Mutating a nanobody against a Thiothrix DUF1311 protein

The starting design is a nanobody (VHH) directed at a DUF1311 domain-containing protein from Thiothrix. Every structure and binding effect described here is computed rather than measured.

Target sequence: MKKYFLLATSIFAFSGYAIAGTGLPCGEMAKSDSFQTDGEFSQCLTQTDQELNGSFQALKKKMKDRNVEADLKNMQLGWIKMRDAQCTVEAMTANLANGMENRAKTCKIRMTSERTAELDAIADM

Starting nanobody: QVQLQESGGGLVQAGGSLRLSCAASGSVSNIYYMGWYRQAPGKLRELVAAIDDGGNIEYADSVKGRFTISRDNAKNTVYLQMNSLKAEDTAVYYCNAAAFLPGILGFYWGQGTQVTVSS

Modelled complex:
Amino acid sequence: MKKYFLLATSIFAFSGYAIAGTGLPCGEMAKSDSFQTDGEFSQCLTQTDQELNGSFQALKKKMKDRNVEADLKNMQLGWIKMRDAQCTVEAMTANLANGMENRAKTCKIRMTSERTAELDAIADM
Amino acid sequence: QVQLQESGGGLVQAGGSLRLSCAASGSVSNIYYMGWYRQAPGKLRELVAAIDDGGNIEYADSVKGRFTISRDNAKNTVYLQMNSLKAEDTAVYYCNAAAFLPGILGFYWGQGTQVTVSS
Repeated sequence: MKKYFLLATSIFAFSGYAIAGTGLPCGEMAKSDSFQTDGEFSQCLTQTDQELNGSFQALKKKMKDRNVEADLKNMQLGWIKMRDAQCTVEAMTANLANGMENRAKTCKIRMTSERTAELDAIADM
Repeated sequence: QVQLQESGGGLVQAGGSLRLSCAASGSVSNIYYMGWYRQAPGKLRELVAAIDDGGNIEYADSVKGRFTISRDNAKNTVYLQMNSLKAEDTAVYYCNAAAFLPGILGFYWGQGTQVTVSS
């Protein structure tokens, strides 16, 4: 069993752990809409992308020789398309320009952090 | 992809006027909005004004009644007429655009143009 918190209902909040300027993990900053600066957005976009890629590579390694290489690729490419489409929809909830880019970035950070936790959970099965 | 080129910044006395221009090139038929942000030293970047492809306009409260945004669709150019300028309007002004690309909403920024309002 991994060293995740054994909270009965909410263990995934700590996957994809990266620290924004407020000391919160990037996923938590996105959930609470707490980003303040362009630097925080940029740092968290980079870090959550790196963490996702790391978790995906770990899952690929675990599933080596299980005859699912194409399914892993298709799964992740499909997820990227869905994330980008959803974040466009969330950005378009802005009145016009104000906050639209920040909503898109917040959505990408949130969804990427959540996906990392999903891939980690699959890898732990 | 979209490229943005600002012009028209400079030094102006308080109470004066300045007109900024931003020309877009590249994949300009997919532009949803164009607009202006500004950033003063030590402050967060803030929206000044934006106009979409249907003519809907958004202004920051601090500039309403003093600034006017307009768009020339034939030239893919947005203008910001800045009247009754105040010292607090001193900032770097960035042209900004959003465009629908295949599978993603893209955001684009110019290099910025300095506006300095002196007393």

Residues are numbered sequentially along each chain, not by an antibody scheme, and all mutations are in the binder.

The nanobody sits over a target loop, N95 to N98, and the helices on either side. Binder Y32 and Y33 in CDR1, with F100, L105 and F107 in CDR3, cover a largely nonpolar surface around target M92 and M100. In CDR2, A50, D52 and E58 lie against target L96, and E58 hydrogen-bonds to the backbone of target A97 and N98.

The framework takes part too. Binder Y37 hydrogen-bonds to the backbone of target A97, W109 hydrogen-bonds to target E101, and R45 forms a salt bridge with target D38. Binder L44 rests on target Q36 and T37, and L47 on target N98. Each variant is compared with the reference, the best design so far, which at first is this one.

Variant 1. L105->P + F107->G changes two CDR3 residues: L105 touches target T88 and M100 and makes a backbone hydrogen bond to T88, while F107 covers target M100, E101 and A104. The pair is predicted to be strongly deleterious. No reliable binding pose emerges, so contacts cannot explain the loss. Plausibly, proline restricts the backbone while glycine leaves the ring's space empty.

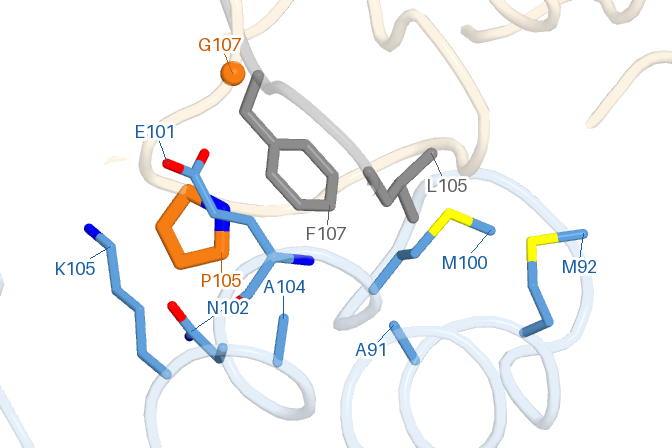
L105->P + F107->G near target M92, M100, E101 and A104, with old side chains in gray, new ones in orange and target residues in blue. Here and below, any dashes link polar atoms that lie close in one sampled model; the text follows the consensus of the predictions, so the two can differ.

Variant 2. Y32->I + N96->R replaces a tyrosine lying on target M92, L96 and M100 and an asparagine that grazes target E101. The variant ranks far lower and cannot be placed on the target with confidence. Isoleucine may not span the patch as the ring does, or the long arginine may crowd its neighbors despite the acidic residue nearby.

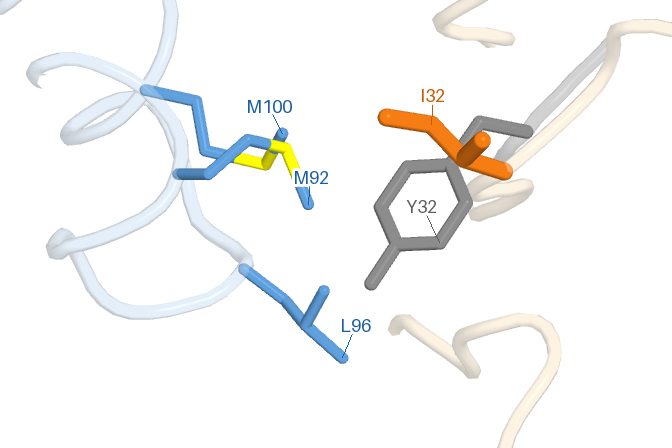
Y32->I beside target M92, L96 and M100.

Variant 3. Y33->E + L105->S alters the ring on target A97 and M100 and the leucine on target T88 and M100. It comes out far behind in the prediction. Its pose is uncertain, but a charge and a small hydroxyl group are probably poor substitutes for bulky side chains over nonpolar surface.

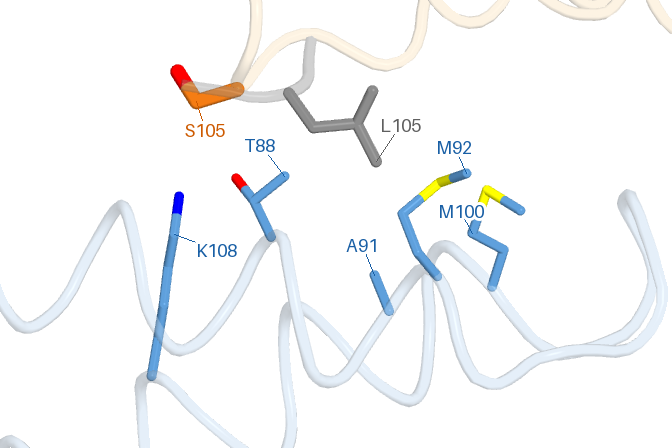
L105->S beside target T88, A91, M92 and M100.

Variant 4. Y33->D + D52->E exchanges the tyrosine on target A97 and M100 for an acid and lengthens the acid against target L96. The predicted effect is strongly deleterious. There is no dependable pose to inspect, though the cost of burying a carboxylate against methionine is one possible cause.

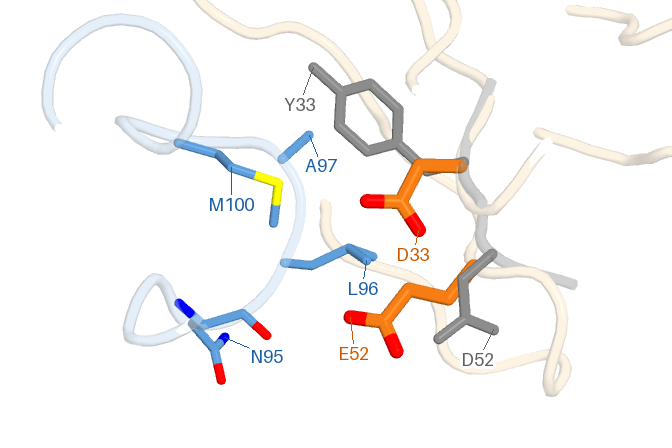
Y33->D + D52->E near target N95, L96, A97 and M100.

Variant 5. D52->Q + L105->I neutralizes the residue against target L96 and reshapes the one on target T88 and M100. The variant ranks higher and becomes the reference. Q52 still touches target L96, and I105 keeps both the packing and the backbone hydrogen bond with target T88 but leaves target M100. Binder Y32 and A50 ease away from target L96, and E58 stops packing against target N98. These losses do not explain the gain, which may come from removing a charge beside leucine or from isoleucine steadying CDR3.

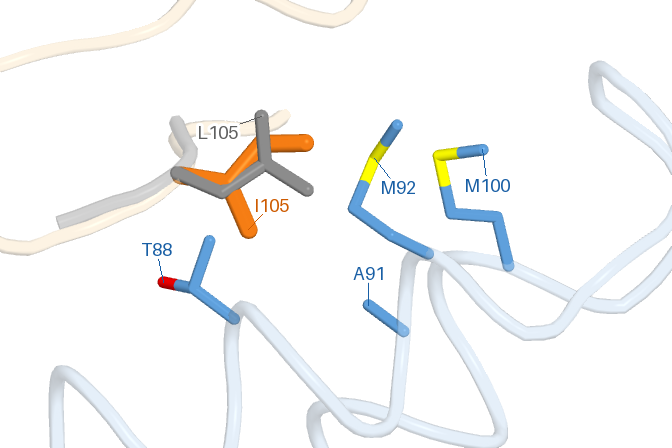
L105->I beside target T88, A91, M92 and M100.

Variant 6. Y33->W + I104->V enlarges a ring that now touches target L96, A97 and M100 and shortens a CDR3 residue resting on target D84. It ranks far lower, with no clear placement on the target. The indole may be too large for the site, or valine may have too little reach.

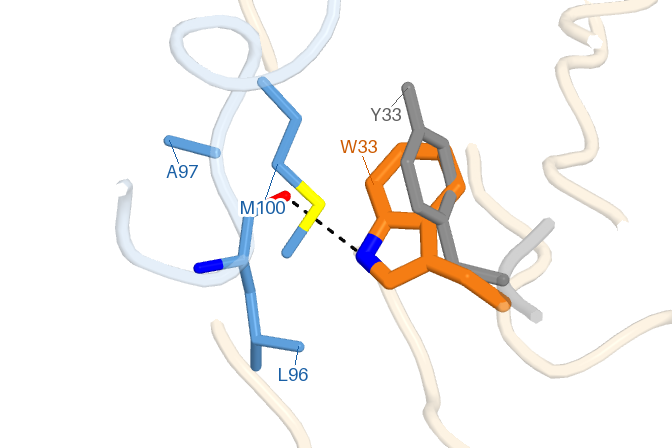
Y33->W beside target L96, A97 and M100.

Variant 7. E58->P + F107->W replaces the glutamate that touches target L96 and bonds to the backbone of target A97 and N98, along with the ring on target M100, E101 and A104. The prediction puts it far behind and leaves its pose unresolved. Proline cannot reproduce glutamate's hydrogen bonds, and tryptophan may fit poorly against the helix.

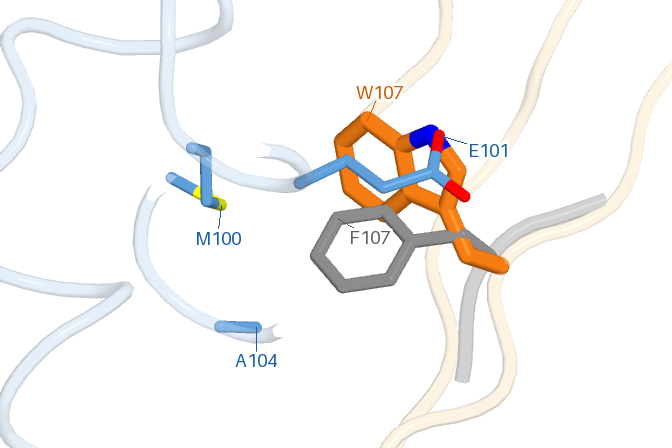
F107->W beside target M100, E101 and A104.

Variant 8. N56->D + P102->R introduces two charges, where N56 only brushes target L96 and P102 has no lasting contact. The pair is predicted to be beneficial and is carried forward. D56 and R102 remain just as peripheral, but binder I104 now also reaches target A85. Removing the proline may let CDR3 settle against the helix, although neither mutation is tested alone.

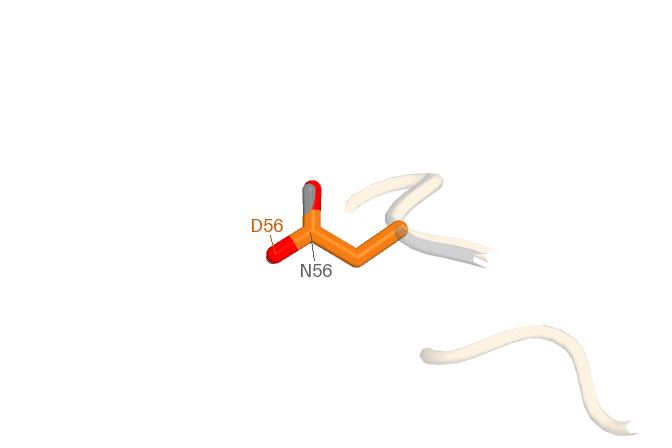
N56->D, with no target residue close enough to be drawn.

Variant 9. Y32->P + I104->Q changes the tyrosine on target M92 and M100 and the isoleucine on target D84 and A85. This variant ranks far lower and yields no trustworthy pose. Likely costs are the missing ring, a constrained CDR1 backbone and a polar amide in place of nonpolar packing.

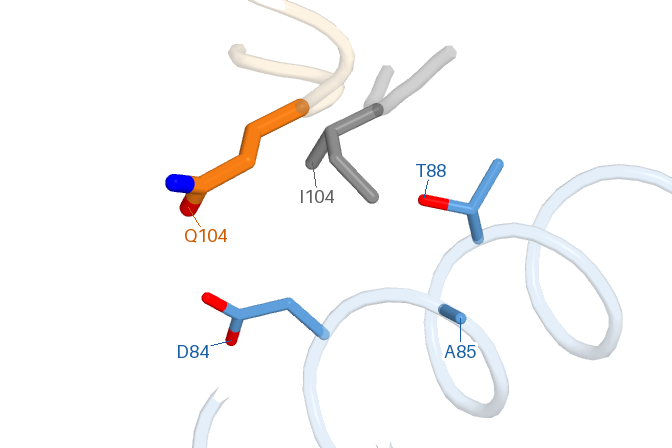
I104->Q beside target D84, A85 and T88.

Variant 10. Y32->L + I105->V puts smaller nonpolar residues in place of the ring on target M92 and M100 and the isoleucine on target T88. It is predicted to be strongly deleterious. L32 reaches only target M92, while V105 keeps its packing and hydrogen bond with target T88, which binder F100 now touches too. Binder L44 loses target T37, and E58 its bond to target N98. The smaller side chains may fill the center less well and disturb the interface farther out.

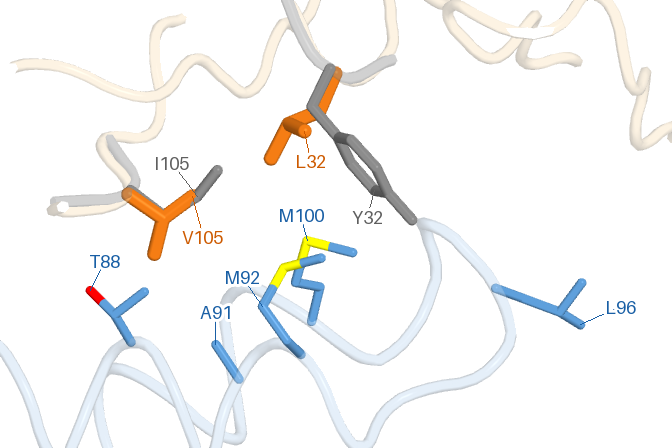
Y32->L + I105->V near target T88, M92, L96 and M100.

Variant 11. A50->N + F100->Y adds polar groups to an alanine that skims target L96 and A97 and a phenylalanine on target M92. It comes out far behind in the prediction. N50 remains marginal and Y100 touches both target T88 and M92, but binder E58 loses its bond to target N98. The added contact may not repay that loss and the cost of shielding polar groups from water.

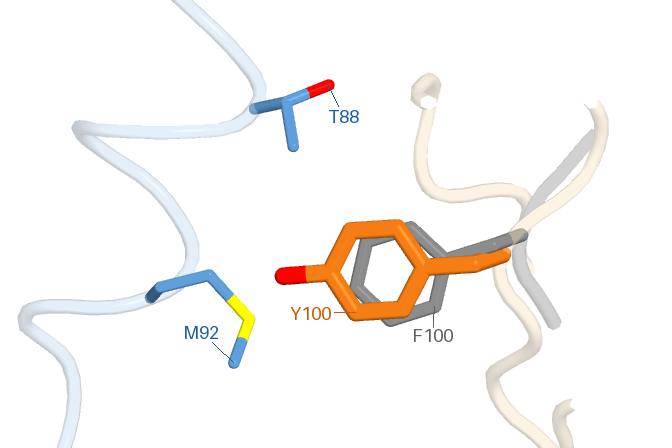
F100->Y beside target T88 and M92.

Variant 12. Q52->S + D53->N shortens the glutamine against target L96 and neutralizes a neighbor with no consistent target contact. It comes out ahead in the prediction and becomes the reference. S52 only grazes target L96, and N53 stays out of contact. Binder Y32 regains target L96, and F100 gains target T88. A smaller residue at 52 may give the aromatic rings room to settle, though the charge removed at 53 could also matter.

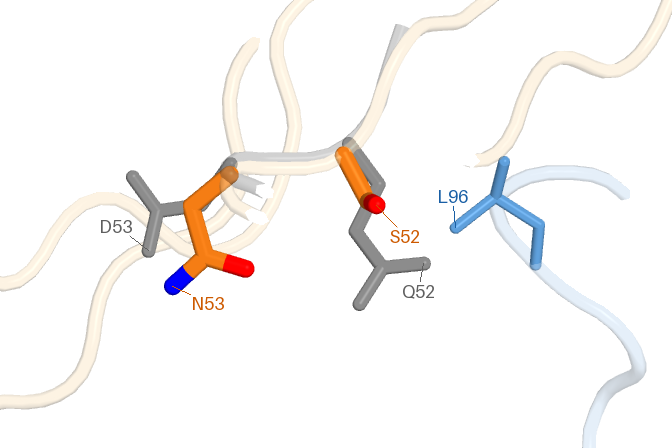
Q52->S + D53->N near target L96.

Variant 13. F100->N + I105->V replaces the ring on target T88 and M92 and trims the isoleucine on target T88. It ranks far lower. Binder N100 makes no lasting contact, while V105 preserves the interactions with target T88. Binder A50 gains target L96, but Y32 loses target L96 and M100, and E58 its bond to target A97. The phenylalanine may therefore support the surrounding packing, though valine could share the blame.

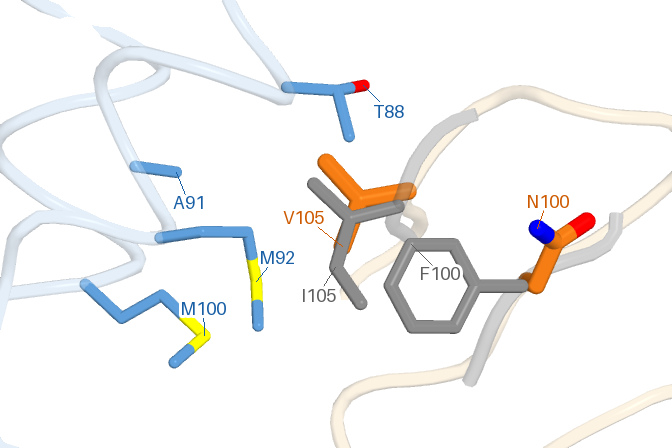
F100->N + I105->V near target T88, A91, M92 and M100.

Variant 14. Y32->H + A50->N alters the ring spanning target M92, L96 and M100 and the alanine lightly touching target L96 and A97. The predicted effect is strongly deleterious. Both new residues lose target L96. Binder Y37 also loses its bond to target A97, while L47's packing and E58's bond with target N98 disappear. A smaller ring at 32 and a bulkier residue at 50 appear to loosen the fit around the target loop.

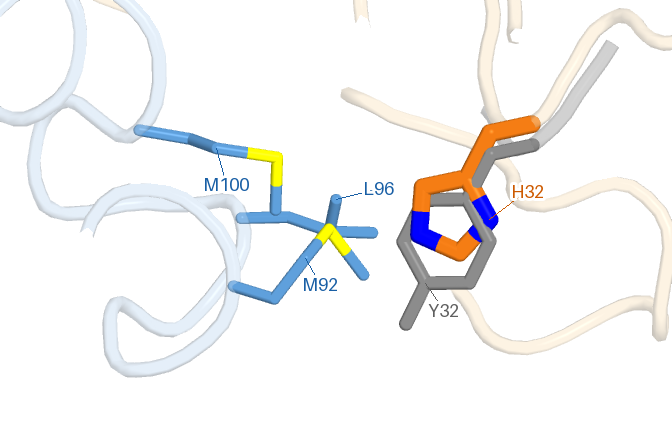
Y32->H beside target M92, L96 and M100.

Variant 15. Y33->H + E58->D shrinks the ring on target A97 and M100 and the acid bonded to the backbone of target A97 and N98. It falls far behind in the prediction. H33 keeps the tyrosine's partners and D58 still touches target L96, but the hydrogen bonds from position 58 are gone, and binder Y32 loses target L96. Aspartate has the same charge as glutamate yet is probably too short to reach the backbone; histidine may add a cost of its own.

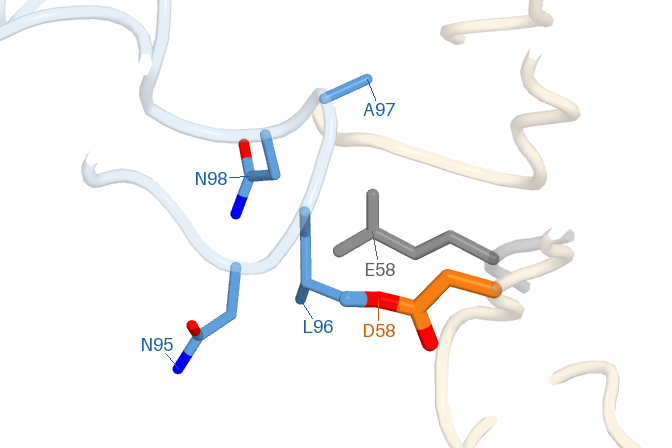
E58->D beside target N95, L96, A97 and N98.

Variant 16. Y33->P + F107->Y replaces the tyrosine on target A97 and M100 and adds a hydroxyl to the ring on target M100, E101 and A104. The variant ranks far lower, and the nanobody shifts on the target. P33 keeps the old partners and, like binder L47 and A50, gains target L96, while S52 reaches target N95. However, Y107 loses target A104, Y32 loses target L96 and M100, and Y37 loses its bond to target A97. The new loop contacts seem a poor trade for that central packing.

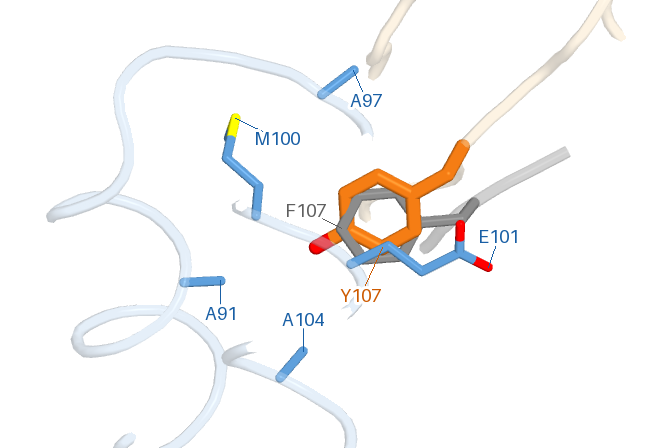
F107->Y beside target A97, M100, E101 and A104.

Variant 17. Y33->F + I105->V removes the hydroxyl from the ring on target A97 and M100 and a methyl group from the residue on target T88. It is predicted to be strongly deleterious, with no reliable pose to show why. The hydroxyl may matter, but every variant carrying V105 ranks far lower, so the two effects cannot be separated.

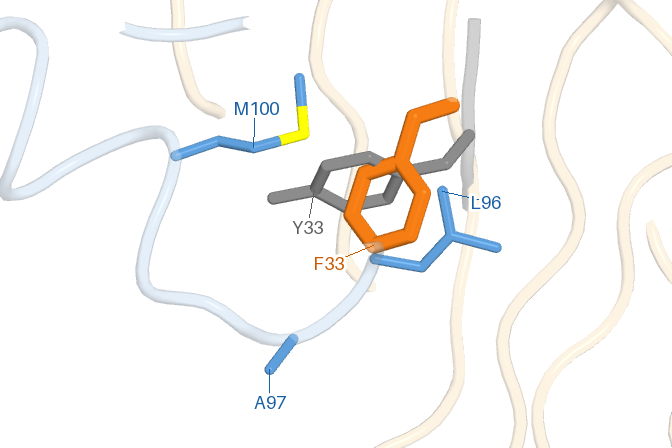
Y33->F beside target L96, A97 and M100.

The best design is variant 12, which differs from the start by D52->S + D53->N + N56->D + P102->R + L105->I. It ranks far higher than the starting nanobody, and its interface is predicted with confidence.

Final nanobody: QVQLQESGGGLVQAGGSLRLSCAASGSVSNIYYMGWYRQAPGKLRELVAAISNGGDIEYADSVKGRFTISRDNAKNTVYLQMNSLKAEDTAVYYCNAAAFLRGIIGFYWGQGTQVTVSS

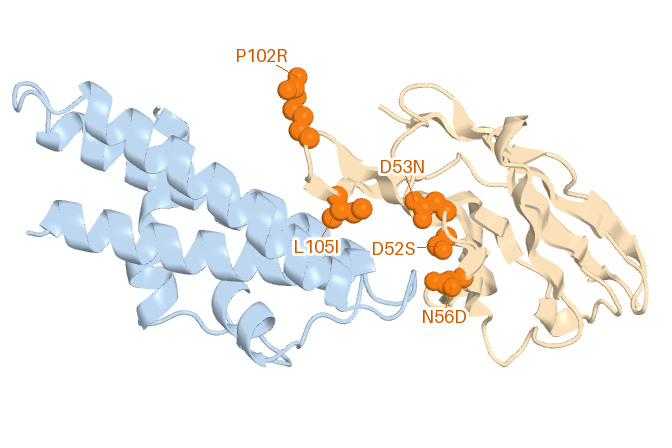
The final complex, with the target in pale blue, the binder in pale orange and side chains that differ from the start as orange spheres.

Against this target, the predictions favor aromatic cover over the patch around target M92, L96 and M100, with tyrosines at binder 32 and 33 and phenylalanines at 100 and 107. They favor glutamate at 58, long enough to reach the backbone of target A97 and N98, and isoleucines at 104 and 105 against target D84, A85 and T88. Binder Y37, R45 and W109 supply polar contacts with target A97, D38 and E101, and L44 and L47 add packing, although no variant tests these framework residues.

The predicted gains come with modest changes around that core: a small neutral residue at 52, isoleucine for leucine at 105, and N53, D56 and R102 at the periphery. Because the mutations come in pairs, individual contributions remain inferences. The predictions argue against replacing the central rings, even with other aromatics, and against shortening 58, 104 or 105, putting asparagine at 50, or introducing proline at a contact position.